Designing an antibody Fv against the H15 domain of mouse histone H1.9

A protein surface that mixes positive charges with exposed hydrophobic side chains poses a double problem. A binder has to replace the water it strips from the charged groups while fitting closely against the nonpolar ones. The target here, the H15 domain of mouse histone H1.9, offered such a site, built mostly from helices. All structures and binding effects described below were computed, and none were measured.

Target sequence: RKPTMSYVILKTLADKRVHNCVSLATLKKAVSITGYNMTHNTWRFKRVLQNLLDKGMIMHVTCCKGASGSLCLCK

Starting antibody Fv: VH: QVQLVQSGAEVKKPGASVKVSCKASGYTFTRHAIHWVRQAPGQGLEWMGYIDLALGEIKYNEKFKGKATMTSDTSASTAYMELSSLRSDDTAVYYCARGKSIFHGSLDYWGQGTTVTVSS VL: DIVMTQSPSTLSASVGDRVTITCKASQSIDIYLAWYQQKPGKAPKLLISDASKLQSGVPSRFSGSGSGTEFTLTISSLQPDDFATYFCQQYNEEPLTFGQGTKLEIK

In silico complex, binder last:
């Protein structure tokens, strides 16, 4: 049984103990690896992220690695 | 005071190219997608695609693959759309528009539009 | 592709009238629908997102409702500034698609 996108996102954020924050590209890859076709599920992925942000289960910050102010997500 | 300012009107001959710019201000440019929407004279709105800087992706409506090329310059807070091999049926107003929030698909701010006229 | 069909295509009405514009999706789009107003020579303006959420700065006489495949935009008391073309747009899946528009004309 394929896990939900929400579960994969939260698990990915929990598994990054050295860094609590990851790029959006990393989260998208983690979801893709579990079997989701991300070409067809882009807006589902975006809606899941927005819902988690709204619930306060994740937050966004400027990525420390990006000089351009890239977006990262944290638990 | 979110603002999207587009480059000026263009008159082109068939076979030429045009590059339309869309300069953003008043918000963090990399936190919102920029969509491109066209409107042929007297017609409705047609979604062409977007560049999503938060996700690092570019998506085209299949109808415009090979016709449109979307790029951006984050240091200039500017999105671009190039139309190649212009034909008379490419005559339209081209809009850039911003996604409402980081991950939202409604378009809350629009540029003023760039009229591209293709005639011989 | 999800086809968005608006009705009516043209609507004539008088100041003070209550008007309703309908948008039907060819498959369910949940609540992921926006309404736009466009005046001649101008860019579209977002009125409503997520089927019913009024955009900041939009007069309260505008309201939206619906979910699934059927959606309505209602103007409770038409004002002179409201004569325009109205579009619905779905953002449930790519390609994002617009309805063909409803032209609201003064009678």
């Amino acid at each position: 049984r394929k896990p939900t996108m929400s579960y994969v996102i939260l698990k990915t954020l929990a598994d990054k103990r050295v860094h609590n924050c990851v790029s959006l590209a990393t989260l998208k890859k983690a979801v893709s690896i579990t079997g989701y076709n991300m070409t067809h599920n882009t807006w589902r992925f975006k809606r899941v992220l927005q819902n988690l942000l709204d619930k306060g289960m994740i937050m966004h910050v400027t990525c420390c690695k990006g000089a351009s102010g890239s977006l990262c997500l944290c638990k | 005071q979110v603002q999207l300012v587009q480059s000026g009107a263009e008159v082109k001959k068939p076979g030429a190219s045009v590059k339309v710019s869309c300069k953003a201000s008043g918000y963090t440019f990399t936190r919102h997608a920029i969509h491109w929407v066209r409107q042929a004279p007297g017609q409705g709105l047609e979604w062409m695609g977007y560049i999503d800087l938060a996700l690092g992706e570019i998506k085209y409506n299949e109808k415009f693959k090979g016709k449109a090329t979307m790029t951006s310059d984050t240091s200039a807070s500017t999105a671009y759309m190039e139309l190649s091999s212009l034909r008379s049926d490419d005559t339209a107003v081209y809009y850039c528009a911003r996604g409402k929030s980081i991950f939202h698909g409604s378009l809350d701010y629009w540029g003023q539009g760039t009229t591209v006229t293709v005639s011989s | 592709d999800i086809v968005m069909t608006q009705s009516p295509s043209t609507l004539s009405a008088s100041v003070g009238d209550r008007v309703t514009i309908t948008c039907k999706a060819s498959q369910s789009i949940d609540i992921y629908l926006a309404w736009y107003q466009q005046k001649p020579g101008k860019a579209p303006k977002l009125l409503i997102s997520d089927a019913s959420k009024l955009q900041s700065g939009v007069p309260s006489r505008f309201s939206g409702s619906g979910s699934g495949t059927e959606f309505t935009l209602t103007i409770s008391s038409l004002q002179p500034d409201d004569f325009a073309t109205y579009f619905c747009q779905q953002y449930n899946e790519e390609p994002l698609t617009f309805g063909q528009g409803t032209k609201l004309e003064i009678k």

Numbering is sequential along each chain and follows no antibody scheme. Binder residues are marked heavy or light, and all others belong to the target. Each candidate was made from the best design so far, called the baseline.

Owing to heavy His104→Thr, the predicted complex weakened. The histidine had only grazed target Trp43, and the threonine variant could not be placed reliably, so the contacts did not explain the loss. The starting design remained the baseline.

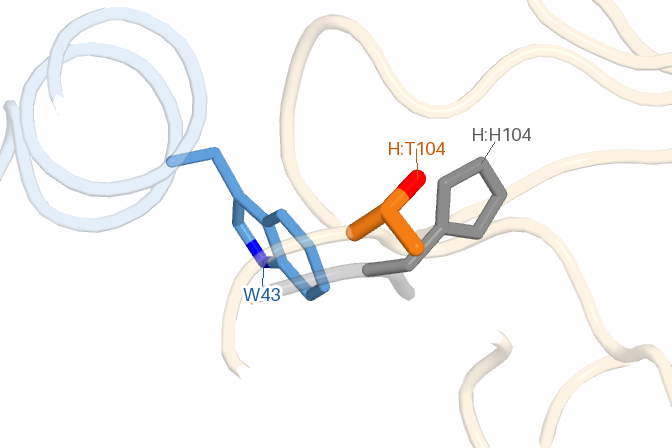
Heavy His104→Thr beside target Trp43, with the old side chain gray, the new one orange and the target blue. Here and below, any dashes link polar atoms that lie close in one sampled model; only those that persist from model to model count as bonds in the text.

According to the prediction, heavy Ser101→Lys + light Asn92→Asp + light Glu93→Ser made the binder better at holding the target. Heavy Lys101 exchanged the serine's hydrogen bond to Gln50 for packing against it and a salt bridge to Asp54. Light Asp92 replaced hydrogen bonds to Arg47 with a salt bridge, while light position 93 stayed at the fringe of Trp43. The two new charge pairs plausibly helped, although neither was isolated. All three substitutions entered the baseline.

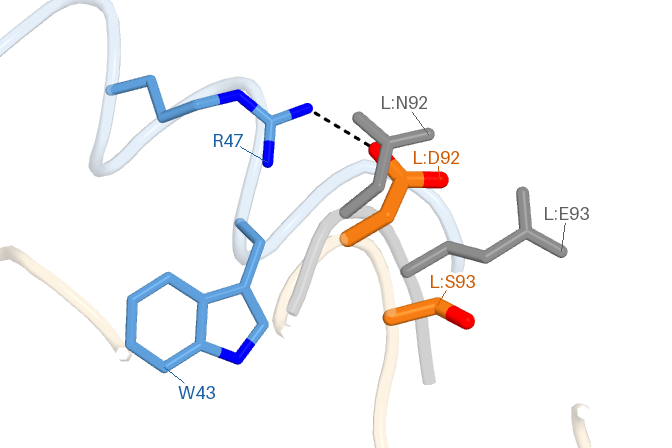
Light Asn92→Asp + light Glu93→Ser, with target Trp43 and Arg47.

If tested, heavy Asp52→Tyr was expected to come out about level with the baseline. The aspartate had been only marginally in contact with Lys46 in this design. The tyrosine rested against His60, but heavy Tyr50 and light Leu96 lost their packing on Trp43. Gains and losses appeared to cancel, and the aspartate stayed.

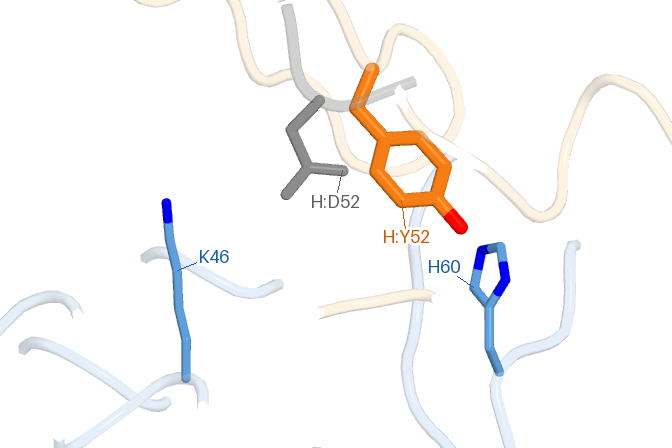
Heavy Asp52→Tyr, with target Lys46 and His60.

Heavy Leu55→Phe + heavy Phe103→Tyr + heavy Gly105→Ser was worth a look because it hardly moved predicted binding. Heavy Phe55 kept the leucine's contact with Leu24 and extended to His60 and the stretch from Ser68 to Leu71. Heavy Tyr103, however, gave up packing on Leu49, Gln50 and Leu53, and heavy Ser105 made no lasting contact. One patch seemed to gain at another's expense, and the baseline stood.

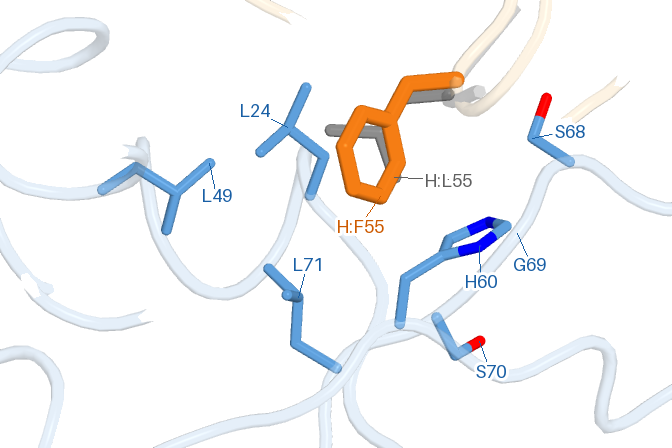
Heavy Leu55→Phe, with target Leu24, His60 and Ser68 through Leu71.

Following heavy Leu55→Pro + heavy His104→Val + light Asp92→Phe, the modelled complex was less stable. The proline still met Leu24, the valine reached Gln50, and the phenylalanine traded the Arg47 salt bridge for packing and a backbone hydrogen bond. The binder shifted, separating heavy Tyr50 from Trp43 and heavy Ile102 from Gln50 and Leu53. No single substitution could be blamed, and none was kept.

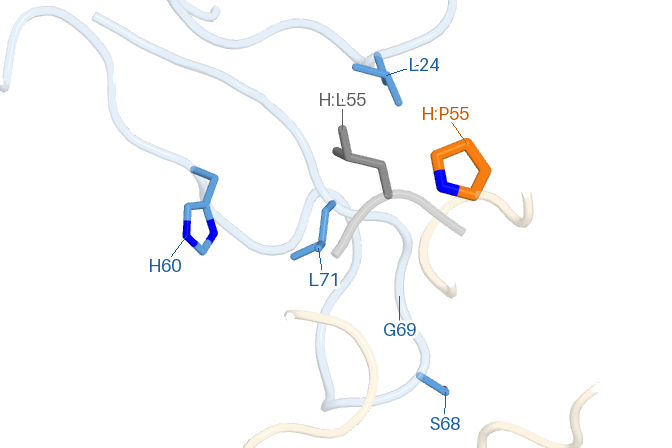
Heavy Leu55→Pro, with target Leu24, His60 and Leu71.

The computed outcome of heavy Ala54→Glu + heavy Lys101→Gly + heavy Ile102→Leu was a destabilized complex. Heavy Glu54 stayed on His60 and added a backbone hydrogen bond to Gly69, while heavy Leu102 reproduced the isoleucine's contacts. Glycine, lacking a side chain, lost the salt bridge to target Asp54 and the packing on Gln50. That was the likeliest cost, and the candidate was dropped.

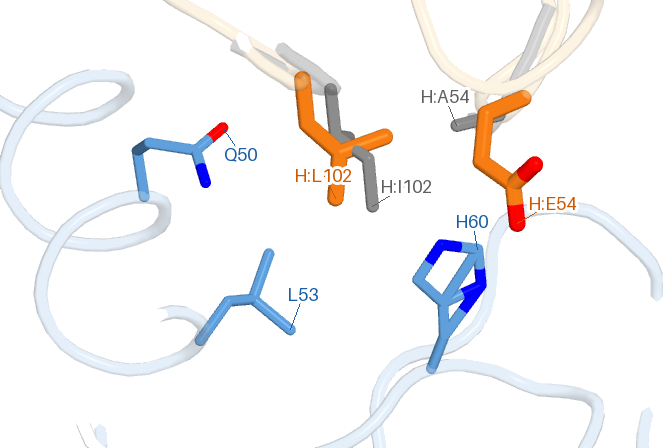
Heavy Ala54→Glu + heavy Ile102→Leu, with target Gln50, Leu53 and His60.

With heavy His104→Leu, the predicted complex stayed about as stable as before. Where histidine had brushed Trp43, leucine lay against Arg47 and Gln50. The binder also moved, and heavy Glu57 lost its salt bridges to Lys28 and Lys46, perhaps offsetting the new packing. The histidine was retained.

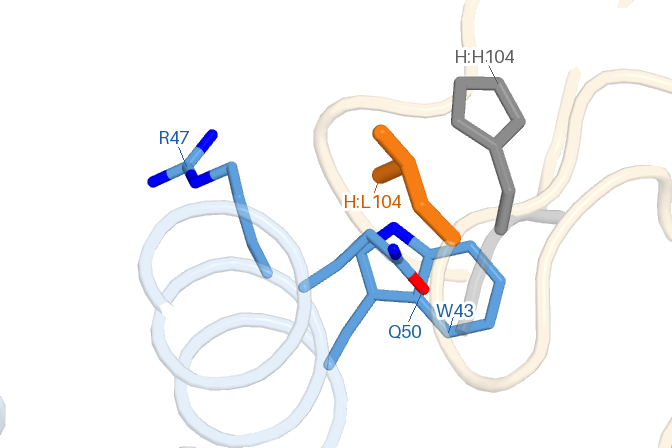
Heavy His104→Leu, with target Trp43, Arg47 and Gln50.

According to the prediction, light Asp92→Tyr improved the binder's hold on the target. This position in the third light-chain loop exchanged its salt bridge to Arg47 for packing and a backbone hydrogen bond. An aromatic ring can lie against arginine's flat charged group, which may have been worth more here than a charge pair competing with water. Heavy Arg31 also gained contacts with Thr62 and Leu71, and heavy Phe103 with Leu24. This candidate became the baseline.

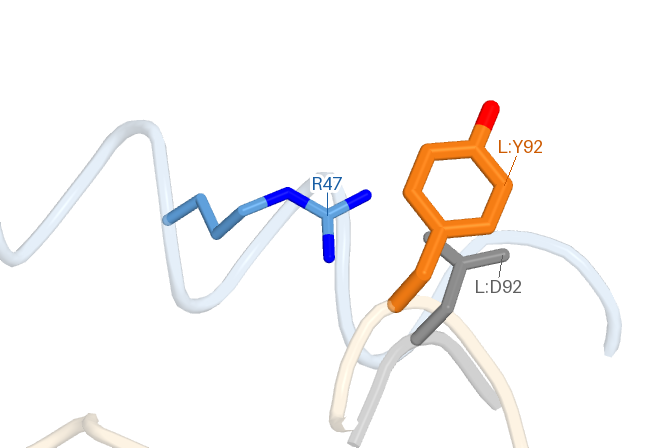
Light Asp92→Tyr, with target Arg47.

In a test, heavy Leu55→Phe + heavy Ile102→Leu + heavy Phe103→Tyr was expected to fall behind the baseline. Heavy Phe55 again spread toward Leu71, but heavy Leu102 lost His60, and heavy Tyr103 no longer packed against Leu24, Gln50 or Leu53. In the shifted complex, heavy Arg31 also lost its hydrogen bonds. Extra contact at the edge apparently could not repay a looser center, and the set was discarded.

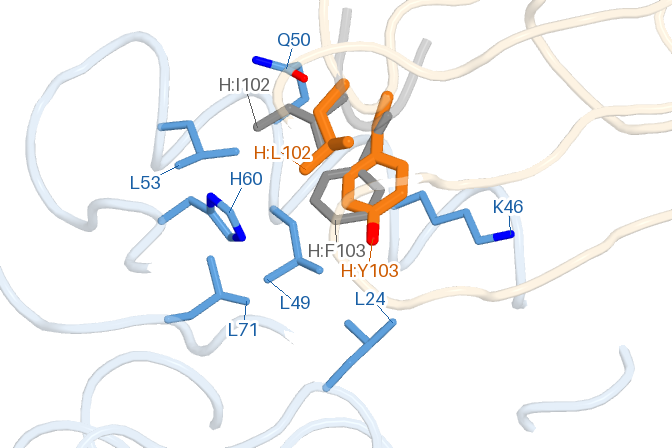
Heavy Phe103→Tyr + heavy Ile102→Leu, with target Leu24, Lys46, Leu49, Gln50, Leu53 and His60.

Heavy Arg31→Asn + heavy Lys101→Ser + light Tyr92→Asn merited a look because it greatly impaired predicted binding. The shorter side chains still formed hydrogen bonds, to His60, Gln50 and Arg47 respectively. Their predecessors' packing and the salt bridge to target Asp54 were gone, however, and the repositioned binder lost the pairing of heavy Asp52 with Lys46. Hydrogen bonds alone seemed a poor replacement, and the baseline was unchanged.

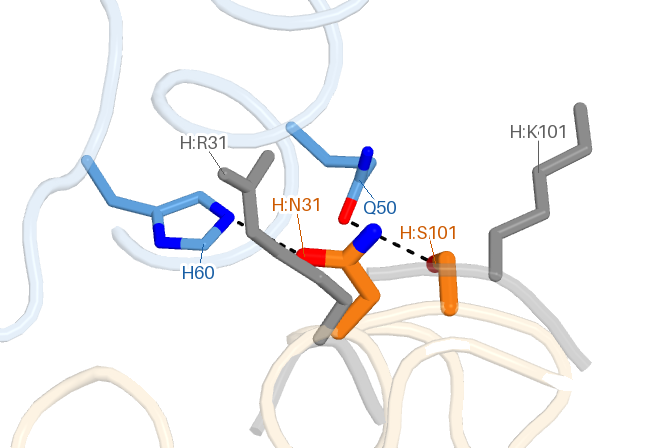
Heavy Arg31→Asn + heavy Lys101→Ser near target Gln50 and His60, with the old binder laid onto the new pose.

Following heavy Phe103→Tyr, the computed complex was less stable. The phenylalanine, in the third heavy-chain loop, had nestled among Leu24, Lys46, Leu49, Gln50 and Leu53. Tyrosine gained a hydrogen bond to His60 but left Leu24, while heavy Arg31 and heavy Tyr50 lost hydrogen bonds. Accommodating a hydroxyl in this largely nonpolar pocket may have disturbed the surrounding contacts in this baseline, which kept its phenylalanine.

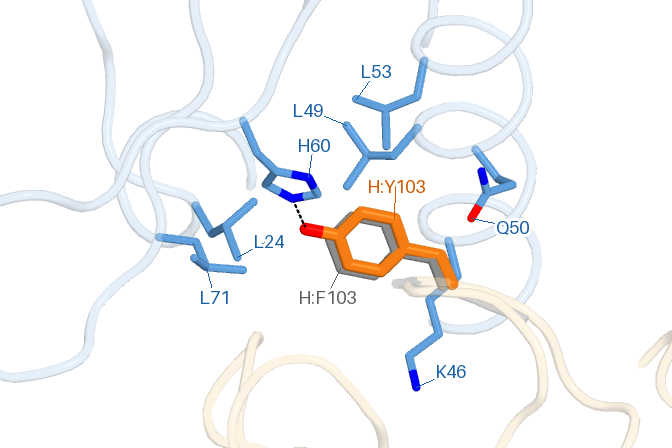
Heavy Phe103→Tyr, with target Leu24, Lys46, Leu49, Gln50, Leu53 and His60.

The predicted outcome of heavy Thr30→Arg was essentially unchanged stability. Threonine, in the first heavy-chain loop, had touched Gly69, and arginine reached further to Thr62 and Leu71. Its hydrogen bond to Thr62 appeared as that of heavy Arg31 disappeared, suggesting that one neighbor had taken over from the other. It was not carried forward.

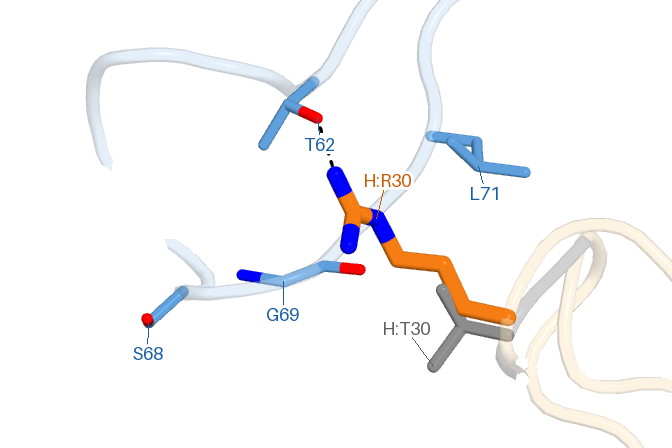
Heavy Thr30→Arg, with target Thr62, Ser68, Gly69 and Leu71.

Owing to heavy Thr30→Asn + heavy Tyr50→Trp + light Tyr91→Thr, the modelled complex weakened sharply. Heavy Thr30 had contacted Gly69, heavy Tyr50 had engaged Trp43 and Lys46, and light Tyr91 had skimmed Trp43 and Arg47. No dependable arrangement emerged for the new candidate, so crowding by the larger tryptophan remained only a guess. The set was rejected.

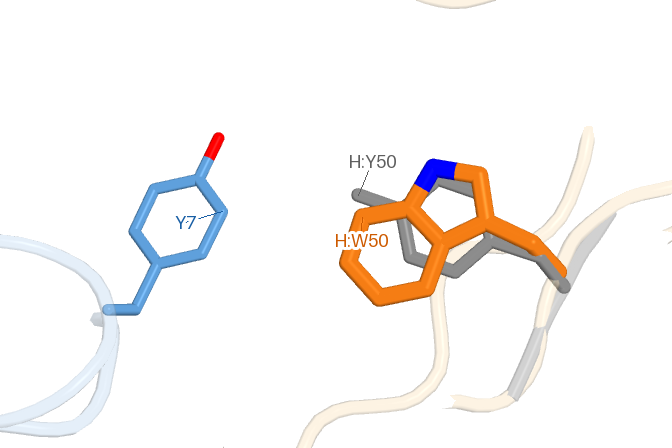
Heavy Tyr50→Trp and target Tyr7, with the old binder laid onto the new pose.

According to the prediction, heavy Tyr50→Phe + heavy Phe103→Asp + light Ser93→Phe made the binder worse at holding the target. Heavy Phe50 kept Trp43 but lacked the hydroxyl to bond with Lys46, and light Phe93 found His40 as the binder shifted. Heavy Asp103 abandoned the leucine-lined pocket, probably because burying a charge among hydrocarbons is costly. None of these was kept.

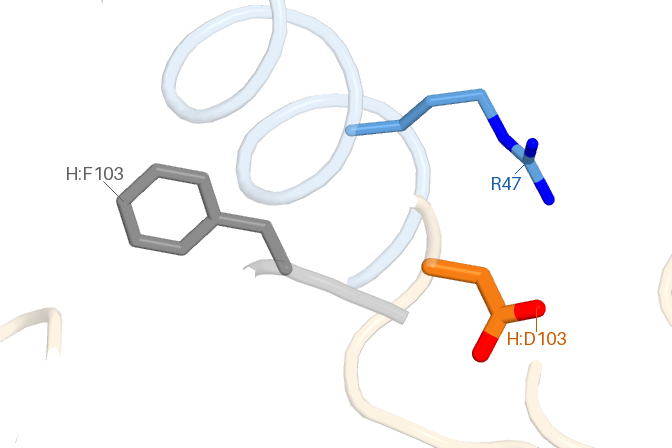
Heavy Phe103→Asp and target Arg47, with the old binder laid onto the new pose.

If tested, heavy Arg31→Asp + heavy Lys101→Tyr + light Tyr32→Ala was expected to finish far behind the baseline. It removed the arginine that met His60, Thr62 and Leu71, the lysine paired with target Asp54, and a ring lying against Arg47. Any of these could have mattered, but the new structure was too uncertain to distinguish them. The baseline stood.

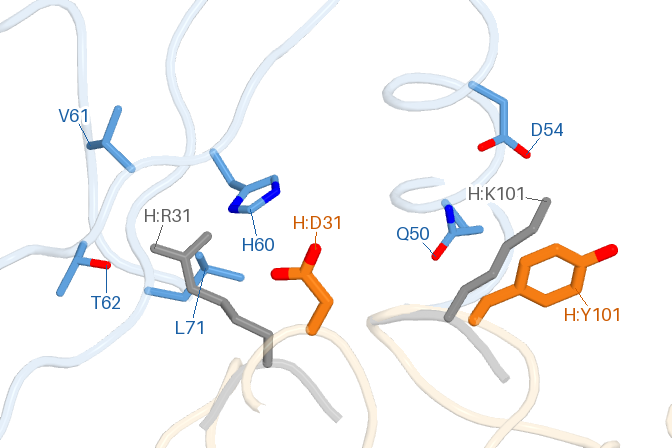
Heavy Arg31→Asp + heavy Lys101→Tyr, with target Gln50, Asp54, His60, Thr62 and Leu71.

Heavy Tyr50→Ser + heavy Lys101→Tyr + heavy Phe103→Trp deserved a look because it severely impaired computed binding. Serine lacked the ring that had covered Trp43, tyrosine lacked the charge for target Asp54, and tryptophan may have been too bulky for the leucine pocket. Without a trustworthy placement these explanations stayed tentative, and the candidate was set aside.

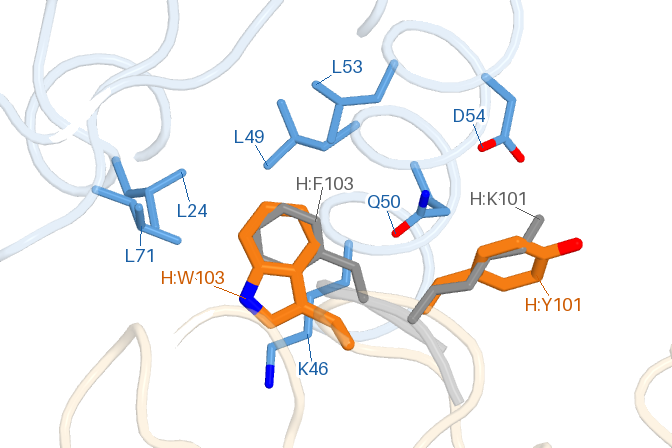
Heavy Phe103→Trp + heavy Lys101→Tyr, with target Leu24, Leu49, Gln50, Leu53 and Asp54.

Following heavy Phe103→Tyr + heavy Gly105→Ser + heavy Asp108→Ala, the predicted complex was more stable. This time the tyrosine bonded to His60 while keeping Leu24, Leu49 and Leu53, and heavy His104 settled against Arg47 and Gln50, although heavy Arg31 and light Glu94 lost hydrogen bonds. Neither heavy Ser105 nor heavy Ala108 touched the target consistently. Since the tyrosine alone had been unfavorable, one or both presumably acted indirectly, perhaps by reshaping the loop. All three joined the baseline.

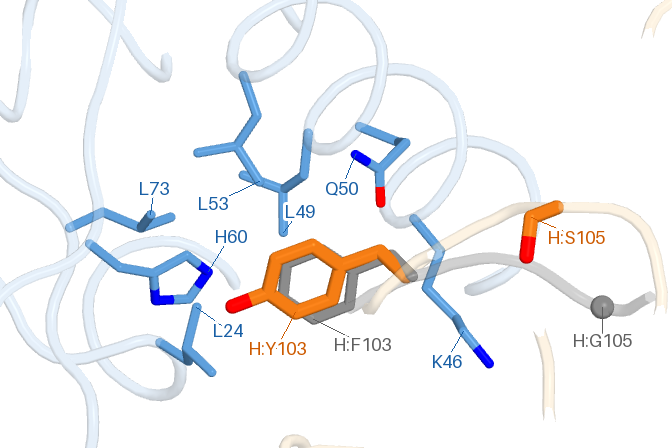
Heavy Phe103→Tyr + heavy Gly105→Ser, with target Leu24, Lys46, Leu49, Gln50, Leu53 and His60.

The modelled outcome of heavy Tyr103→Phe + light Tyr92→Asn + light Ser93→Glu was a complex of about equal stability. Phenylalanine lost His60 but reached Leu73, light Asn92 kept only the backbone hydrogen bond to Arg47, and light Glu93 loosened contact with Trp43. New contacts elsewhere, including heavy Arg31 with Thr62, may have compensated. Neither tyrosine appeared indispensable in this setting, but the reversions were not adopted.

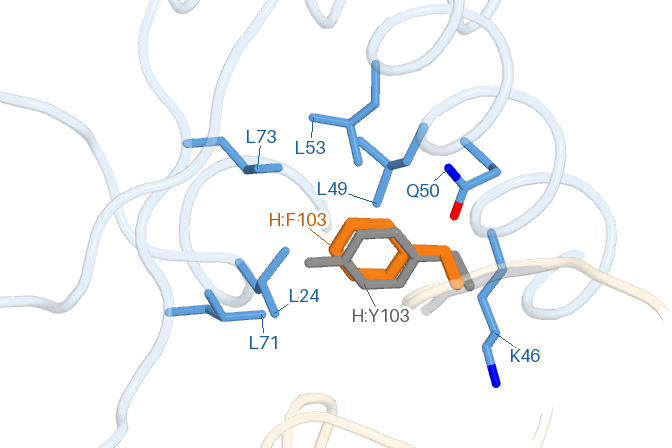
Heavy Tyr103→Phe, with target Leu24, Lys46, Leu49, Leu53 and Leu73.

Owing to light Tyr32→Lys, the predicted complex weakened greatly. The tyrosine, in the first light-chain loop, had lain against Arg47 and hydrogen-bonded to Asn51. The lysine variant yielded no reliable binding geometry, but losing the ring and placing a positive charge beside arginine offered a plausible explanation. The tyrosine stayed.

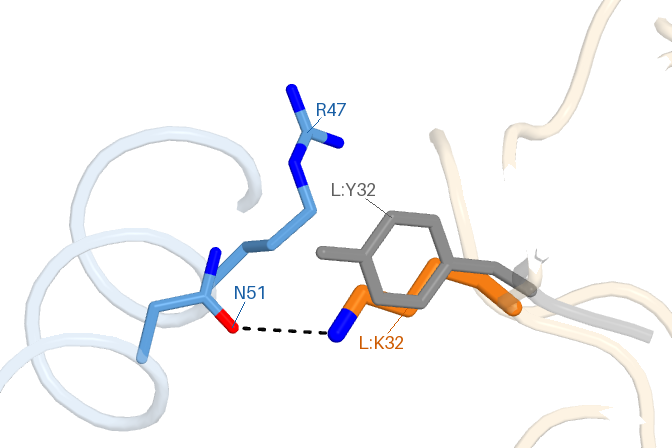
Light Tyr32→Lys, with target Arg47 and Asn51.

The best design overall therefore carried heavy Ser101→Lys + heavy Phe103→Tyr + heavy Gly105→Ser + heavy Asp108→Ala + light Asn92→Tyr + light Glu93→Ser. It was predicted to be far better than the start, with moderate confidence in its modelled interface.

Final sequence: VH: QVQLVQSGAEVKKPGASVKVSCKASGYTFTRHAIHWVRQAPGQGLEWMGYIDLALGEIKYNEKFKGKATMTSDTSASTAYMELSSLRSDDTAVYYCARGKKIYHSSLAYWGQGTTVTVSS VL: DIVMTQSPSTLSASVGDRVTITCKASQSIDIYLAWYQQKPGKAPKLLISDASKLQSGVPSRFSGSGSGTEFTLTISSLQPDDFATYFCQQYYSEPLTFGQGTKLEIK

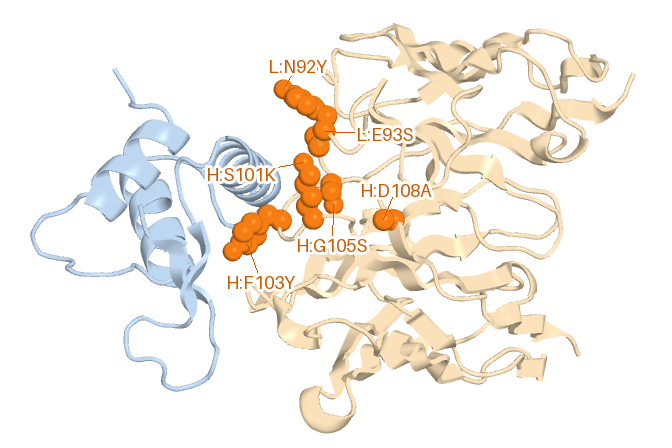
The whole final complex, with the target pale blue, the binder pale orange and the side chains that differ from the start as orange spheres.

The predictions favored an aromatic ring at heavy 103 in the pocket formed by target Leu24, Leu49 and Leu53. Phenylalanine served well, and tyrosine came out ahead only alongside heavy Ser105 and heavy Ala108. They also favored lysine at heavy 101 to reach target Asp54, although that position was never varied alone. Around target Arg47 they favored tyrosine at light 32, and tyrosine over aspartate at light 92. Heavy Tyr50, heavy Asp52 and heavy Glu57 supplied polar and acidic partners for target Lys46 and Lys28, while heavy Leu55 and heavy Arg31 covered Leu24 and Leu71.

The predictions disfavored lysine at light 32 and threonine at heavy 104, along with combinations that replaced heavy Tyr50, heavy Arg31 or heavy Lys101, or put aspartate or tryptophan at heavy 103. Larger side chains at the edges brought no predicted benefit when their new contacts merely displaced existing ones.